The target is the CDI immunity protein domain-containing protein from Paracoccus alcaliphilus, and the binder is a nanobody. Residues are numbered sequentially along each chain as shown, not by an antibody scheme.

Target sequence: MNHQRISLPDHLHPVETYFNWISSDDLLRALENFSSGRGFNIEDNTCSFPSDIAEDEGISEDTVDYIEFWSYSGNEEVRVGFDSFEDIIMQISHIEIEKTPENAKLIGDLVKKITSHLKRNA

Starting binder sequence: QVQLQESGGGLEQPGGSLRLSCATSGVIVMLLPVGWYRQAPGKQRELVATFIGLDRIDYADFVEGRFTISRDNAKNTVYLQMNGLRPEDTAVYYCHASTFRVFSPDGPEYWGQGTQVTVSS

In silico complex, binder last:
């Protein structure tokens, strides 16, 4: 189901697909993982954090300065810098809070933790 | 229902200081571009300072380091600390919030009613 959270340029299509098709329940789980510096995968779409990428490639996490999105159905991947990722998270979080206002404090706290983690790796 | 309420304006002498506050409801200031614009009589409304990300801030060139934007997320409030005031800073100052324009060019934006800042000459 398309939740219509965000509209992005064509080159960021895997990111748009990820955040528009993830369920509200899974979005909360994804935000929790992001806040701990880990990615969260849904069926045909992956979101990999620096720790995931570093483990897969056998390199140091602090050398990875991007988040990676991959779409199986589109067979395309994109790397997103931390500032862009934070802006995307702020936008999709605002839209999600409009739909689920009871989660506003939880989502706000998770966004703060995500940003703190990304600053540690920059 | 989004509300932005400015306060802290007033009359000040050149070189003086004022602190503007924007109390908000219906939005979470941490999650949106929130900031300050001003409009002097007969002039267009112009940016003063705004958050453009969680920790990224855009200041107008005329600020020249004299003003500092900040926010208190727990109080859902944004501030503008104004130091080194000049007569040309006289204007109505507005709190503004919007969605990220690159993601939603036609997204909603919100304005407060404004607070008057007057710096005597």
């Amino acid at each position: 189901m398309n939740h219509q959270r965000i509209s992005l340029p064509d080159h960021l299509h895997p990111v748009e697909t990820y955040f528009n098709w993830i369920s509200s329940d899974d979005l909360l789980r994804a935000l929790e993982n992001f806040s701990s510096g880990r990615g969260f995968n849904i069926e045909d779409n992956t979101c990999s954090f620096p720790s995931d990428i570093a483990e897969d490639e056998g390199i140091s996490e602090d050398t990875v300065d991007y988040i990676e999105f991959w779409s199986y159905s589109g067979n395309e991947e994109v790397r997103v810098g931390f500032d862009s990722f934070e802006d995307i998270i702020m936008q999709i979080s605002h839209i999600e809070i409009e739909k689920t206002p009871e989660n506003a404090k939880l989502i706000g706290d998770l966004v703060k933790k995500i940003t703190s983690h990304l600053k540690r790796n920059a | 229902q989004v509300q932005l309420q400015e306060s802290g304006g007033g009359l000040e002498q050149p070189g003086g200081s004022l602190r503007l506050s924007c109390a908000t409801s219906g939005v979470i200031v941490m999650l949106l571009p929130v900031g300050w614009y001003r409009q002097a009589p007969g002039k267009q409304r112009e940016l003063v300072a705004t958050f453009i990300g969680l920790d990224r801030i855009d200041y107008a060139d005329f600020v020249e380091g004299r003003f500092t934007i900040s926010r208190d997320n727990a109080k859902n409030t944004v501030y503008l600390q104004m130091n080194g005031l000049r007569p040309e800073d006289t204007a109505v100052y507005y709190c503004h919030a919007s969605t990220f324009r690159v993601f939603s060019p036609d997204g909603p934006e919100y304005w407060g009613q404004g607070t008057q800042v007057t710096v005597s000459s």

The structures and the shifts in binding described here were all computed, not measured.

The site is mostly helical. Its middle is a largely apolar strip, target Met90, His94, Ile97 and Val111, with Ser93 among them. Acidic Asp83 and Asp87 lie to one side, basic Lys112 and Lys119 to another, and Ile6 and Leu8 near the target's N-terminus add a greasy edge.

In the starting model, all three binder loops took part. From CDR1, Ile28 met Ile97, Met30 met Gly108 and Lys112, Leu31 sat against Met90, Ser93, His94 and Val111, and Leu32 met His94. From CDR2, Leu54 lay on Thr115, Asp55 formed a salt bridge with Lys119, and Arg56 contacted Asp83 and formed a salt bridge with Asp87. From CDR3, Phe100 covered Asp87 and Met90, while Phe103 reached Ile6, Leu8, Asp87, Ile88 and Gln91.

### L31R/T99I/F100L/F103L

This variant changed CDR1 once and CDR3 three times. Leu31, Phe100 and Phe103 all had the broad contacts just described; Thr99 only grazed target Gln91. Carrying L31R/T99I/F100L/F103L, the binder was predicted to be severely impaired in binding relative to the parent sequence, which stayed in place. The model gave no dependable placement, so no new contacts can be read. A likely contributor was the charge that L31R brought to a mostly apolar patch, though the four substitutions were not separated.

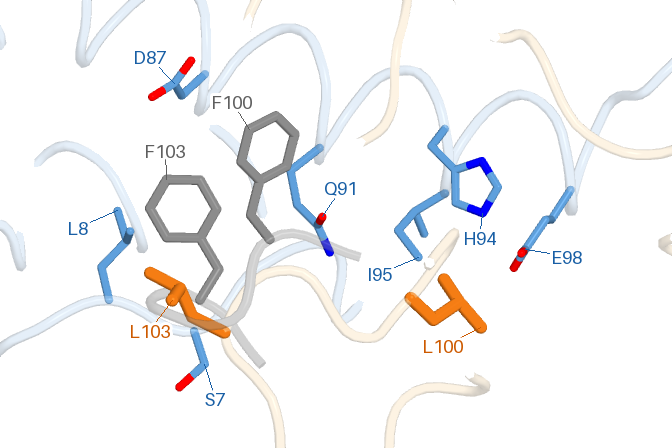
F103L and F100L laid onto the parent pose, old side chains gray, new ones orange and target residues blue, including Leu8, Asp87, Gln91 and His94. Throughout, dashed lines are the polar contacts of just the one model drawn; the description keeps to bonds found in a majority of the models.

### L32A/L54R/T99I/F100M

Here Leu32 had touched target His94, Leu54 had rested on Thr115, Thr99 had brushed Gln91, and Phe100 had covered Asp87 and Met90. L32A/L54R/T99I/F100M was predicted to be strongly unfavorable for binding, and the parent sequence was kept. Again the modelled interface was too uncertain to interpret. F100M replaced an aromatic ring with a flexible chain, which may have weakened the cover over Asp87 and Met90, but any of the other three could have mattered as much.

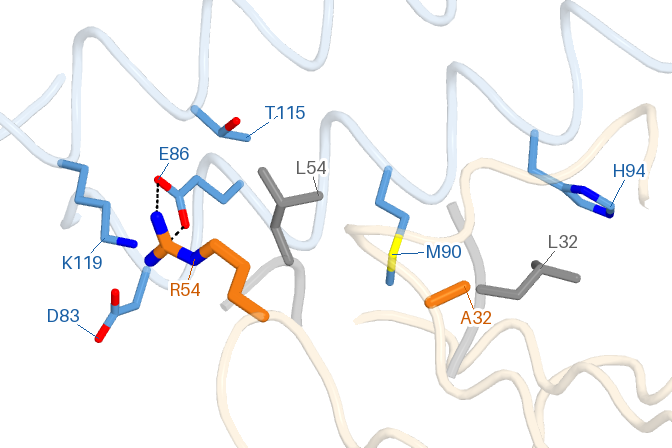
L54R and L32A, shown with target residues including Glu86, Met90, His94, Thr115 and Lys119.

### M30S/S98A/F100R/F103Y

Met30 had lain against target Gly108 and Lys112, and Phe100 and Phe103 held their places in CDR3. Ser98 had no steady contact with the target. For this binder, M30S/S98A/F100R/F103Y was predicted to hinder binding by a wide margin, so the parent sequence did not change. No trustworthy new contacts emerged. M30S and F100R both gave up apolar side chains at the interface, a plausible part of the loss.

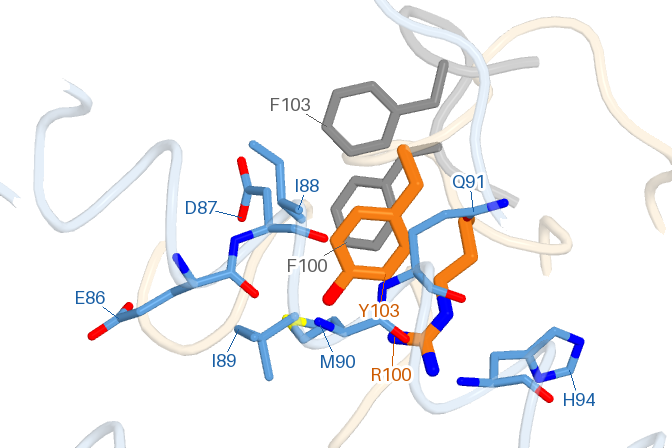
F103Y and F100R laid onto the parent pose, with target residues including Asp87, Ile88, Met90, Gln91 and His94.

### I52L/R56F/F100A/F103L

Two CDR2 and two CDR3 positions changed together. Ile52 had made only slight contact with target Asp87, whereas Arg56 had touched Asp83 and paired with Asp87. Phe100 and Phe103 supplied their usual aromatic contacts. I52L/R56F/F100A/F103L yielded a binder that, compared to the parent sequence, was predicted to grip the target far less firmly, and it was set aside. The new arrangement could not be resolved. R56F removed a positive charge facing two acidic residues, which probably counted against it, alongside the lost CDR3 rings.

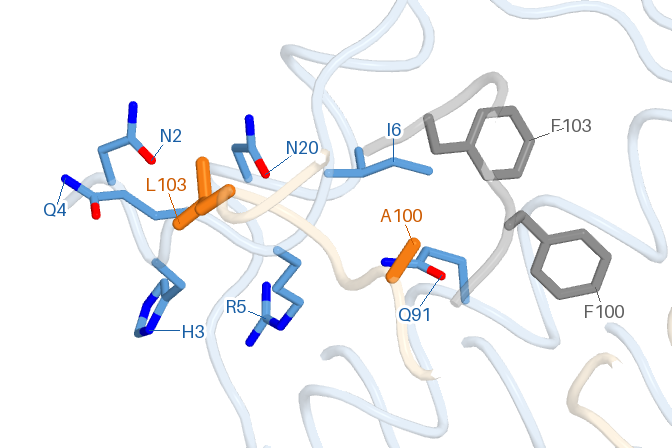
F103L and F100A laid onto the parent pose, with target residues including Ile6 and Gln91.

### P33L/D58E/T99P

These three positions were peripheral. Neither Pro33 in CDR1 nor Asp58 in CDR2 had a steady target contact, and Thr99 in CDR3 only skimmed Gln91. Here is the predicted call for P33L/D58E/T99P: binding was down, and heavily, so the parent sequence remained. The model offered no reliable view of the altered residues. With so little contact at stake beforehand, the interface does not explain the size of the drop.

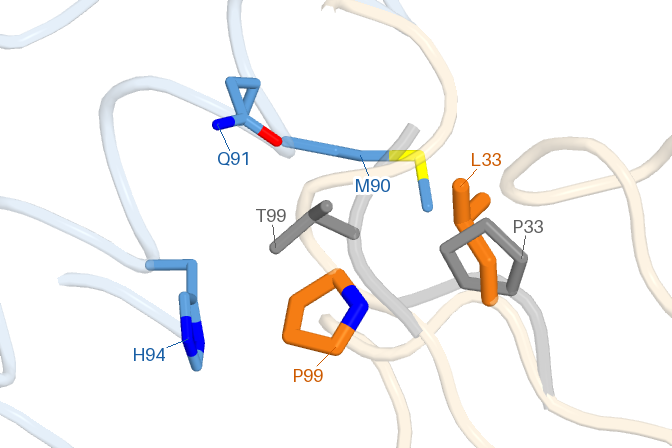
P33L and T99P laid onto the parent pose, with target residues Met90, Gln91 and His94.

### L31S/G53K/T99H/F103V

Leu31 had filled the strip around Met90, Ser93, His94 and Val111, and Phe103 had spanned Ile6 through Gln91. Gly53 made light contact with Asp87 and Met90, as did Thr99 with Gln91. Carrying L31S/G53K/T99H/F103V, the binder was predicted to be greatly impaired in binding relative to the parent sequence, which was retained. Its contacts were left undefined. L31S and F103V both reduced apolar bulk at well-buried points of contact, which may explain part of the loss.

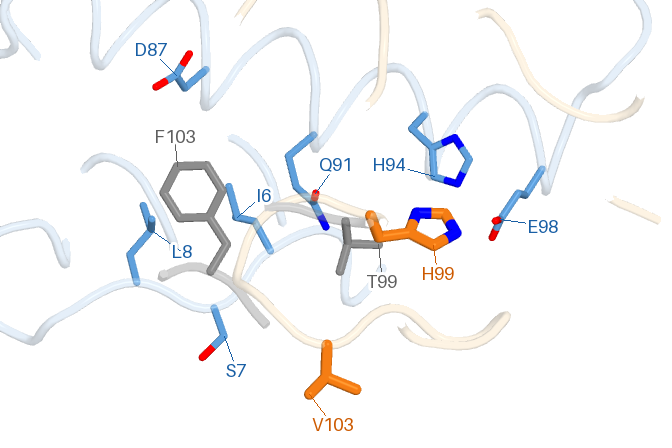
F103V and T99H laid onto the parent pose, with target residues including Leu8, Asp87, Gln91 and His94.

### I28Y/D55P/F100M

Each loop changed once. Ile28 had met target Ile97, Asp55 had held its salt bridge with Lys119, and Phe100 had covered Asp87 and Met90. I28Y/D55P/F100M was predicted to be markedly unfavorable for binding, and the parent sequence stood. No usable picture of the new contacts came with it. Proline has no charge with which to answer Lys119, so D55P likely cost that salt bridge; the share owed to the other two substitutions is unknown.

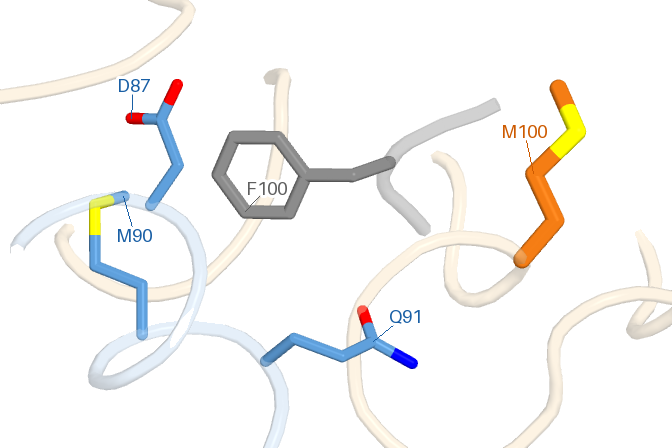
F100M laid onto the parent pose, with target residues Asp87, Met90 and Gln91.

### M30Y/R56Q/T99L

Met30 had sat on Gly108 and Lys112, Arg56 had engaged Asp83 and Asp87, and Thr99 had touched Gln91 lightly. For this binder, M30Y/R56Q/T99L was predicted to hinder binding, a plain loss though not one of the largest, and the parent sequence was kept. The model did not fix the new side chains securely. Glutamine is neutral and cannot form the salt bridge Arg56 made with Asp87, a reasonable but unisolated explanation.

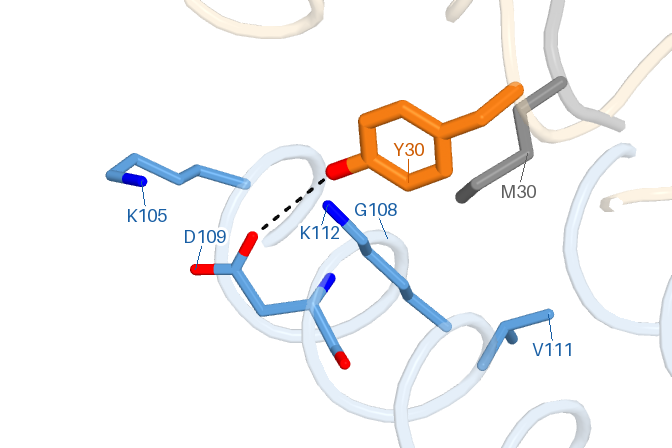
M30Y, shown with target residues including Gly108, Val111 and Lys112.

### L31F/P33L/L54V

Leu31 again had its place against Met90, Ser93, His94 and Val111, Pro33 had no steady target contact, and Leu54 rested on Thr115. L31F/P33L/L54V yielded a binder that, compared to the parent sequence, was predicted to grip the target far more firmly, and it became the new parent.

Phe31 kept every contact of Leu31 and added Ile97. Val54 now met Glu86 and Met90 instead of Thr115, while Leu33 still touched nothing steadily. Elsewhere, Val27 and Thr99 gained His94 and Val102 gained Leu8; Ile28 lost Ile97, Leu32 lost His94, and Phe103 lost Asp87. The larger aromatic side chain at 31 probably covered the apolar strip better, but the three substitutions were never tested apart.

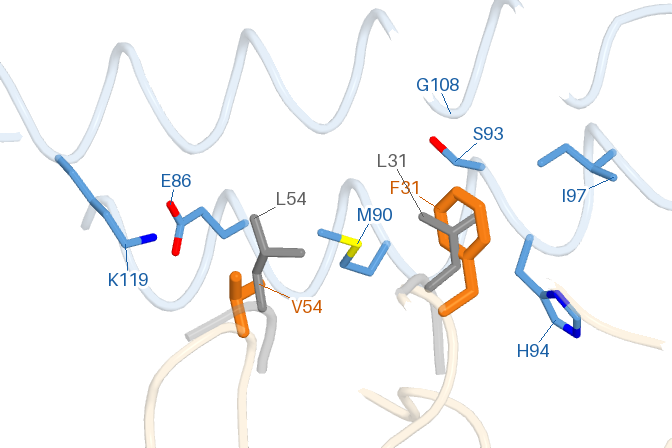
L31F and L54V, shown with target residues including Glu86, Met90, Ser93, His94 and Ile97.

### V27S/T99N/R101H/V102W

In the new parent, Val27 and Thr99 both lay against target His94. Val102 met Leu8, Asp87 and Ile88, and its backbone hydrogen-bonded to Gln91. Arg101 made only faint contact with Gln91. Here is the predicted call for V27S/T99N/R101H/V102W: binding was sharply down, and the parent sequence was unchanged. The new contacts stayed unresolved. Tryptophan is far larger than valine and may not have suited the space at 102, although three neighboring changes cloud that reading.

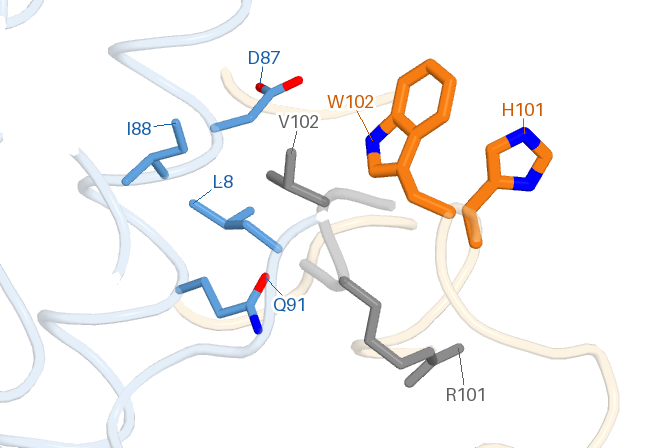
V102W and R101H laid onto the parent pose, with target residues Leu8, Asp87, Ile88 and Gln91.

### I28D/T99P/F100Y/D106N

Ile28 now made only a weak contact with target Ala104, Thr99 lay on His94, Phe100 covered Asp87, Met90 and Gln91, and Asp106 had no steady contact. Carrying I28D/T99P/F100Y/D106N, the binder was predicted to be clearly improved in binding relative to the parent sequence, and it became the parent in turn.

Pro99 still met His94, and Tyr100 still met Asp87, Met90 and Gln91. Neither Asp28 nor Asn106 touched the target steadily. Tyrosine keeps the aromatic ring while adding a polar group, which probably suits this mixed surface, but the nearly unchanged contacts do not account for the gain.

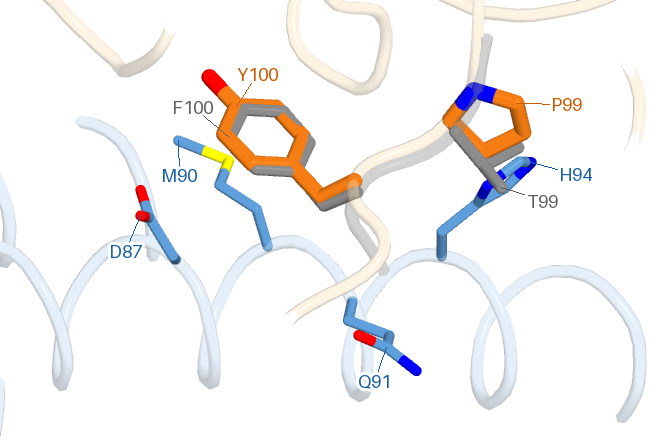
F100Y and T99P, shown with target residues Asp87, Met90, Gln91 and His94.

### F31Y/R56Y/Y100R/F103E

Phe31 lay against Met90, Ser93, His94 and Ile97, and Tyr100 against Asp87, Met90 and Gln91. Arg56 now formed salt bridges with both Asp83 and Asp87, and Phe103 had settled on Leu8, Pro9 and Leu12. F31Y/R56Y/Y100R/F103E was predicted to be profoundly unfavorable for binding, leaving the parent sequence as it was. The model lost any clear view of the interface. F103E set a negative charge among apolar loop residues, a probable contributor among four changes at important positions.

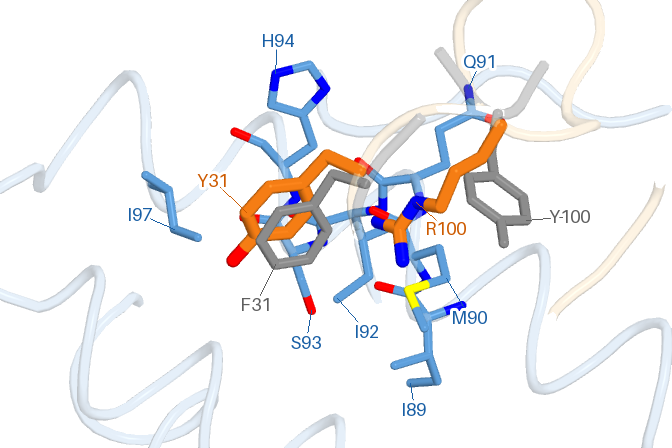
F31Y and Y100R laid onto the parent pose, with target residues including Met90, Gln91, Ser93, His94 and Ile97.

### M30S/F31L/Y100R/F103Y

Met30 now touched Gly108, Val111 and Lys112; Phe31, Tyr100 and Phe103 had the contacts given above. For this binder, M30S/F31L/Y100R/F103Y was predicted to hinder binding badly, and the parent sequence held. No dependable contacts replaced the old ones. Serine is smaller and more polar than methionine, so M30S probably surrendered apolar contact, but the result cannot be assigned to it alone.

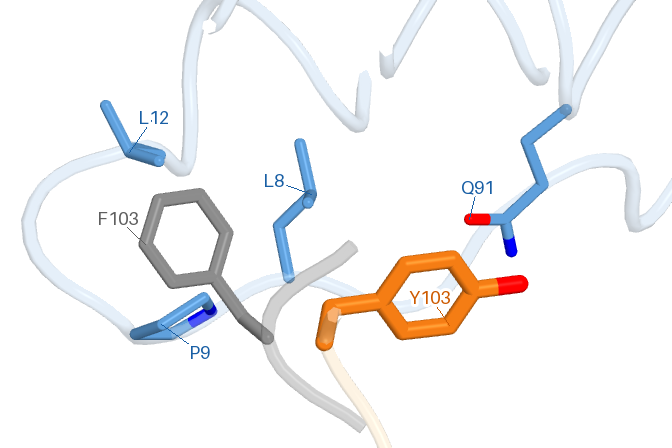
F103Y laid onto the parent pose, with target residues Leu8, Pro9, Leu12 and Gln91.

### R56K/P99I/R101G

Arg56 held its salt bridges with Asp83 and Asp87, Pro99 lay on His94, and Arg101 only brushed Gln91. R56K/P99I/R101G yielded a binder that, compared to the parent sequence, was predicted to grip the target much less firmly, and it was not carried forward. Its new contacts could not be established. Lysine keeps the positive charge, so loss of charge at 56 cannot be the reason, and the contacts leave the cause open.

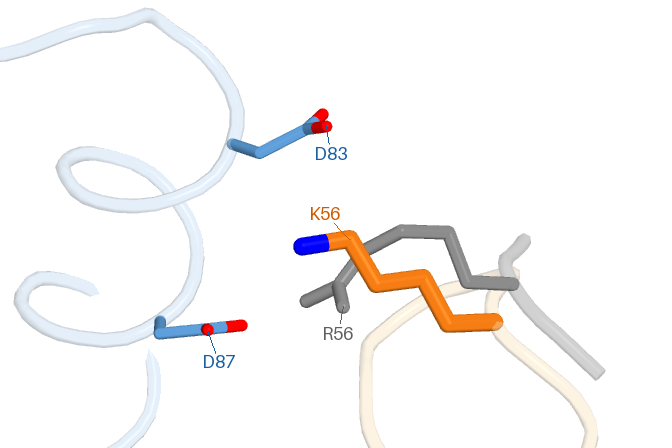
R56K, shown with target residues Asp83 and Asp87.

### L33P/S98A/Y100F/N106D

Only Tyr100, on Asp87, Met90 and Gln91, had steady target contact; Leu33, Ser98 and Asn106 had none. Here is the predicted call for L33P/S98A/Y100F/N106D: binding was steeply down, and the parent sequence remained. The altered interface was not defined. Phenylalanine had made the same contacts at 100 in an earlier parent, so the contacts do not explain so large a fall.

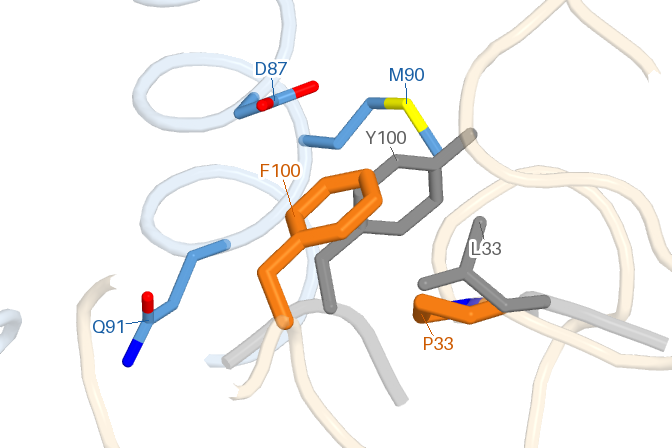
Y100F and L33P, shown with target residues Asp87, Met90 and Gln91.

### The design that came through

The best design overall was the I28D/T99P/F100Y/D106N variant, built on L31F/P33L/L54V. It was predicted to bind far better than the starting sequence, with moderate confidence in its modelled interface.

Final binder sequence: QVQLQESGGGLEQPGGSLRLSCATSGVDVMFLLVGWYRQAPGKQRELVATFIGVDRIDYADFVEGRFTISRDNAKNTVYLQMNGLRPEDTAVYYCHASPYRVFSPNGPEYWGQGTQVTVSS

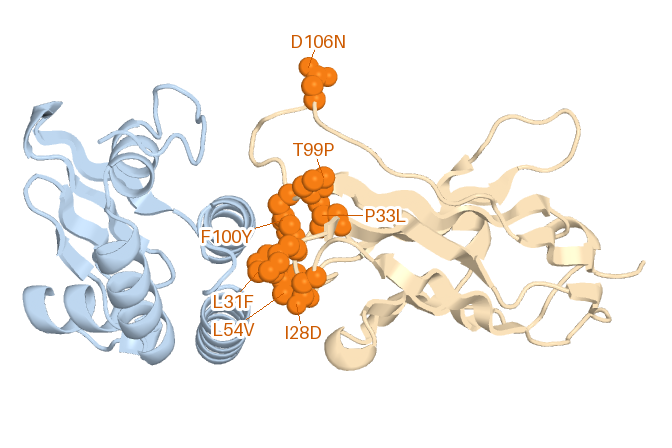
The whole final complex, target pale blue and binder pale orange, with side chains that differ from the start as orange spheres.

### What this target wants from a binder

The predictions favor a broad apolar and aromatic surface framed by charges that match the target's. Since every variant combined several substitutions, these lessons describe positions, not proven single effects.

Position 31 is central. Phenylalanine over Met90, Ser93, His94 and Ile97 was in both improved designs, while arginine, serine, tyrosine and a return to leucine appeared only in losing combinations. Position 100 favors an aromatic residue, Phe or Tyr, beside Asp87, Met90 and Gln91; leucine, methionine, alanine and arginine all came with losses. At 103, phenylalanine is the safest choice against Leu8, Pro9 and Leu12, as leucine, valine, tyrosine and glutamate never accompanied a gain.

Around these, Met30 is worth keeping near Gly108, Val111 and Lys112, since serine and tyrosine both fared poorly in company. Position 54 accepted a modest apolar side chain, Leu or Val, while arginine appeared in a losing set. Val27 and Val102 are best left alone on the thin evidence available.

For charge, the predictions favor Arg56 facing Asp83 and Asp87, and Asp55 facing Lys119. Even lysine at 56 came with a large loss, so positive charge alone may not be enough.

Positions without steady contact still deserve care. P33L and T99P each appeared in one losing and one improved combination, so their value seems to depend on what surrounds them. The most useful next step would be to test single substitutions at 31, 100 and 103 in the final design.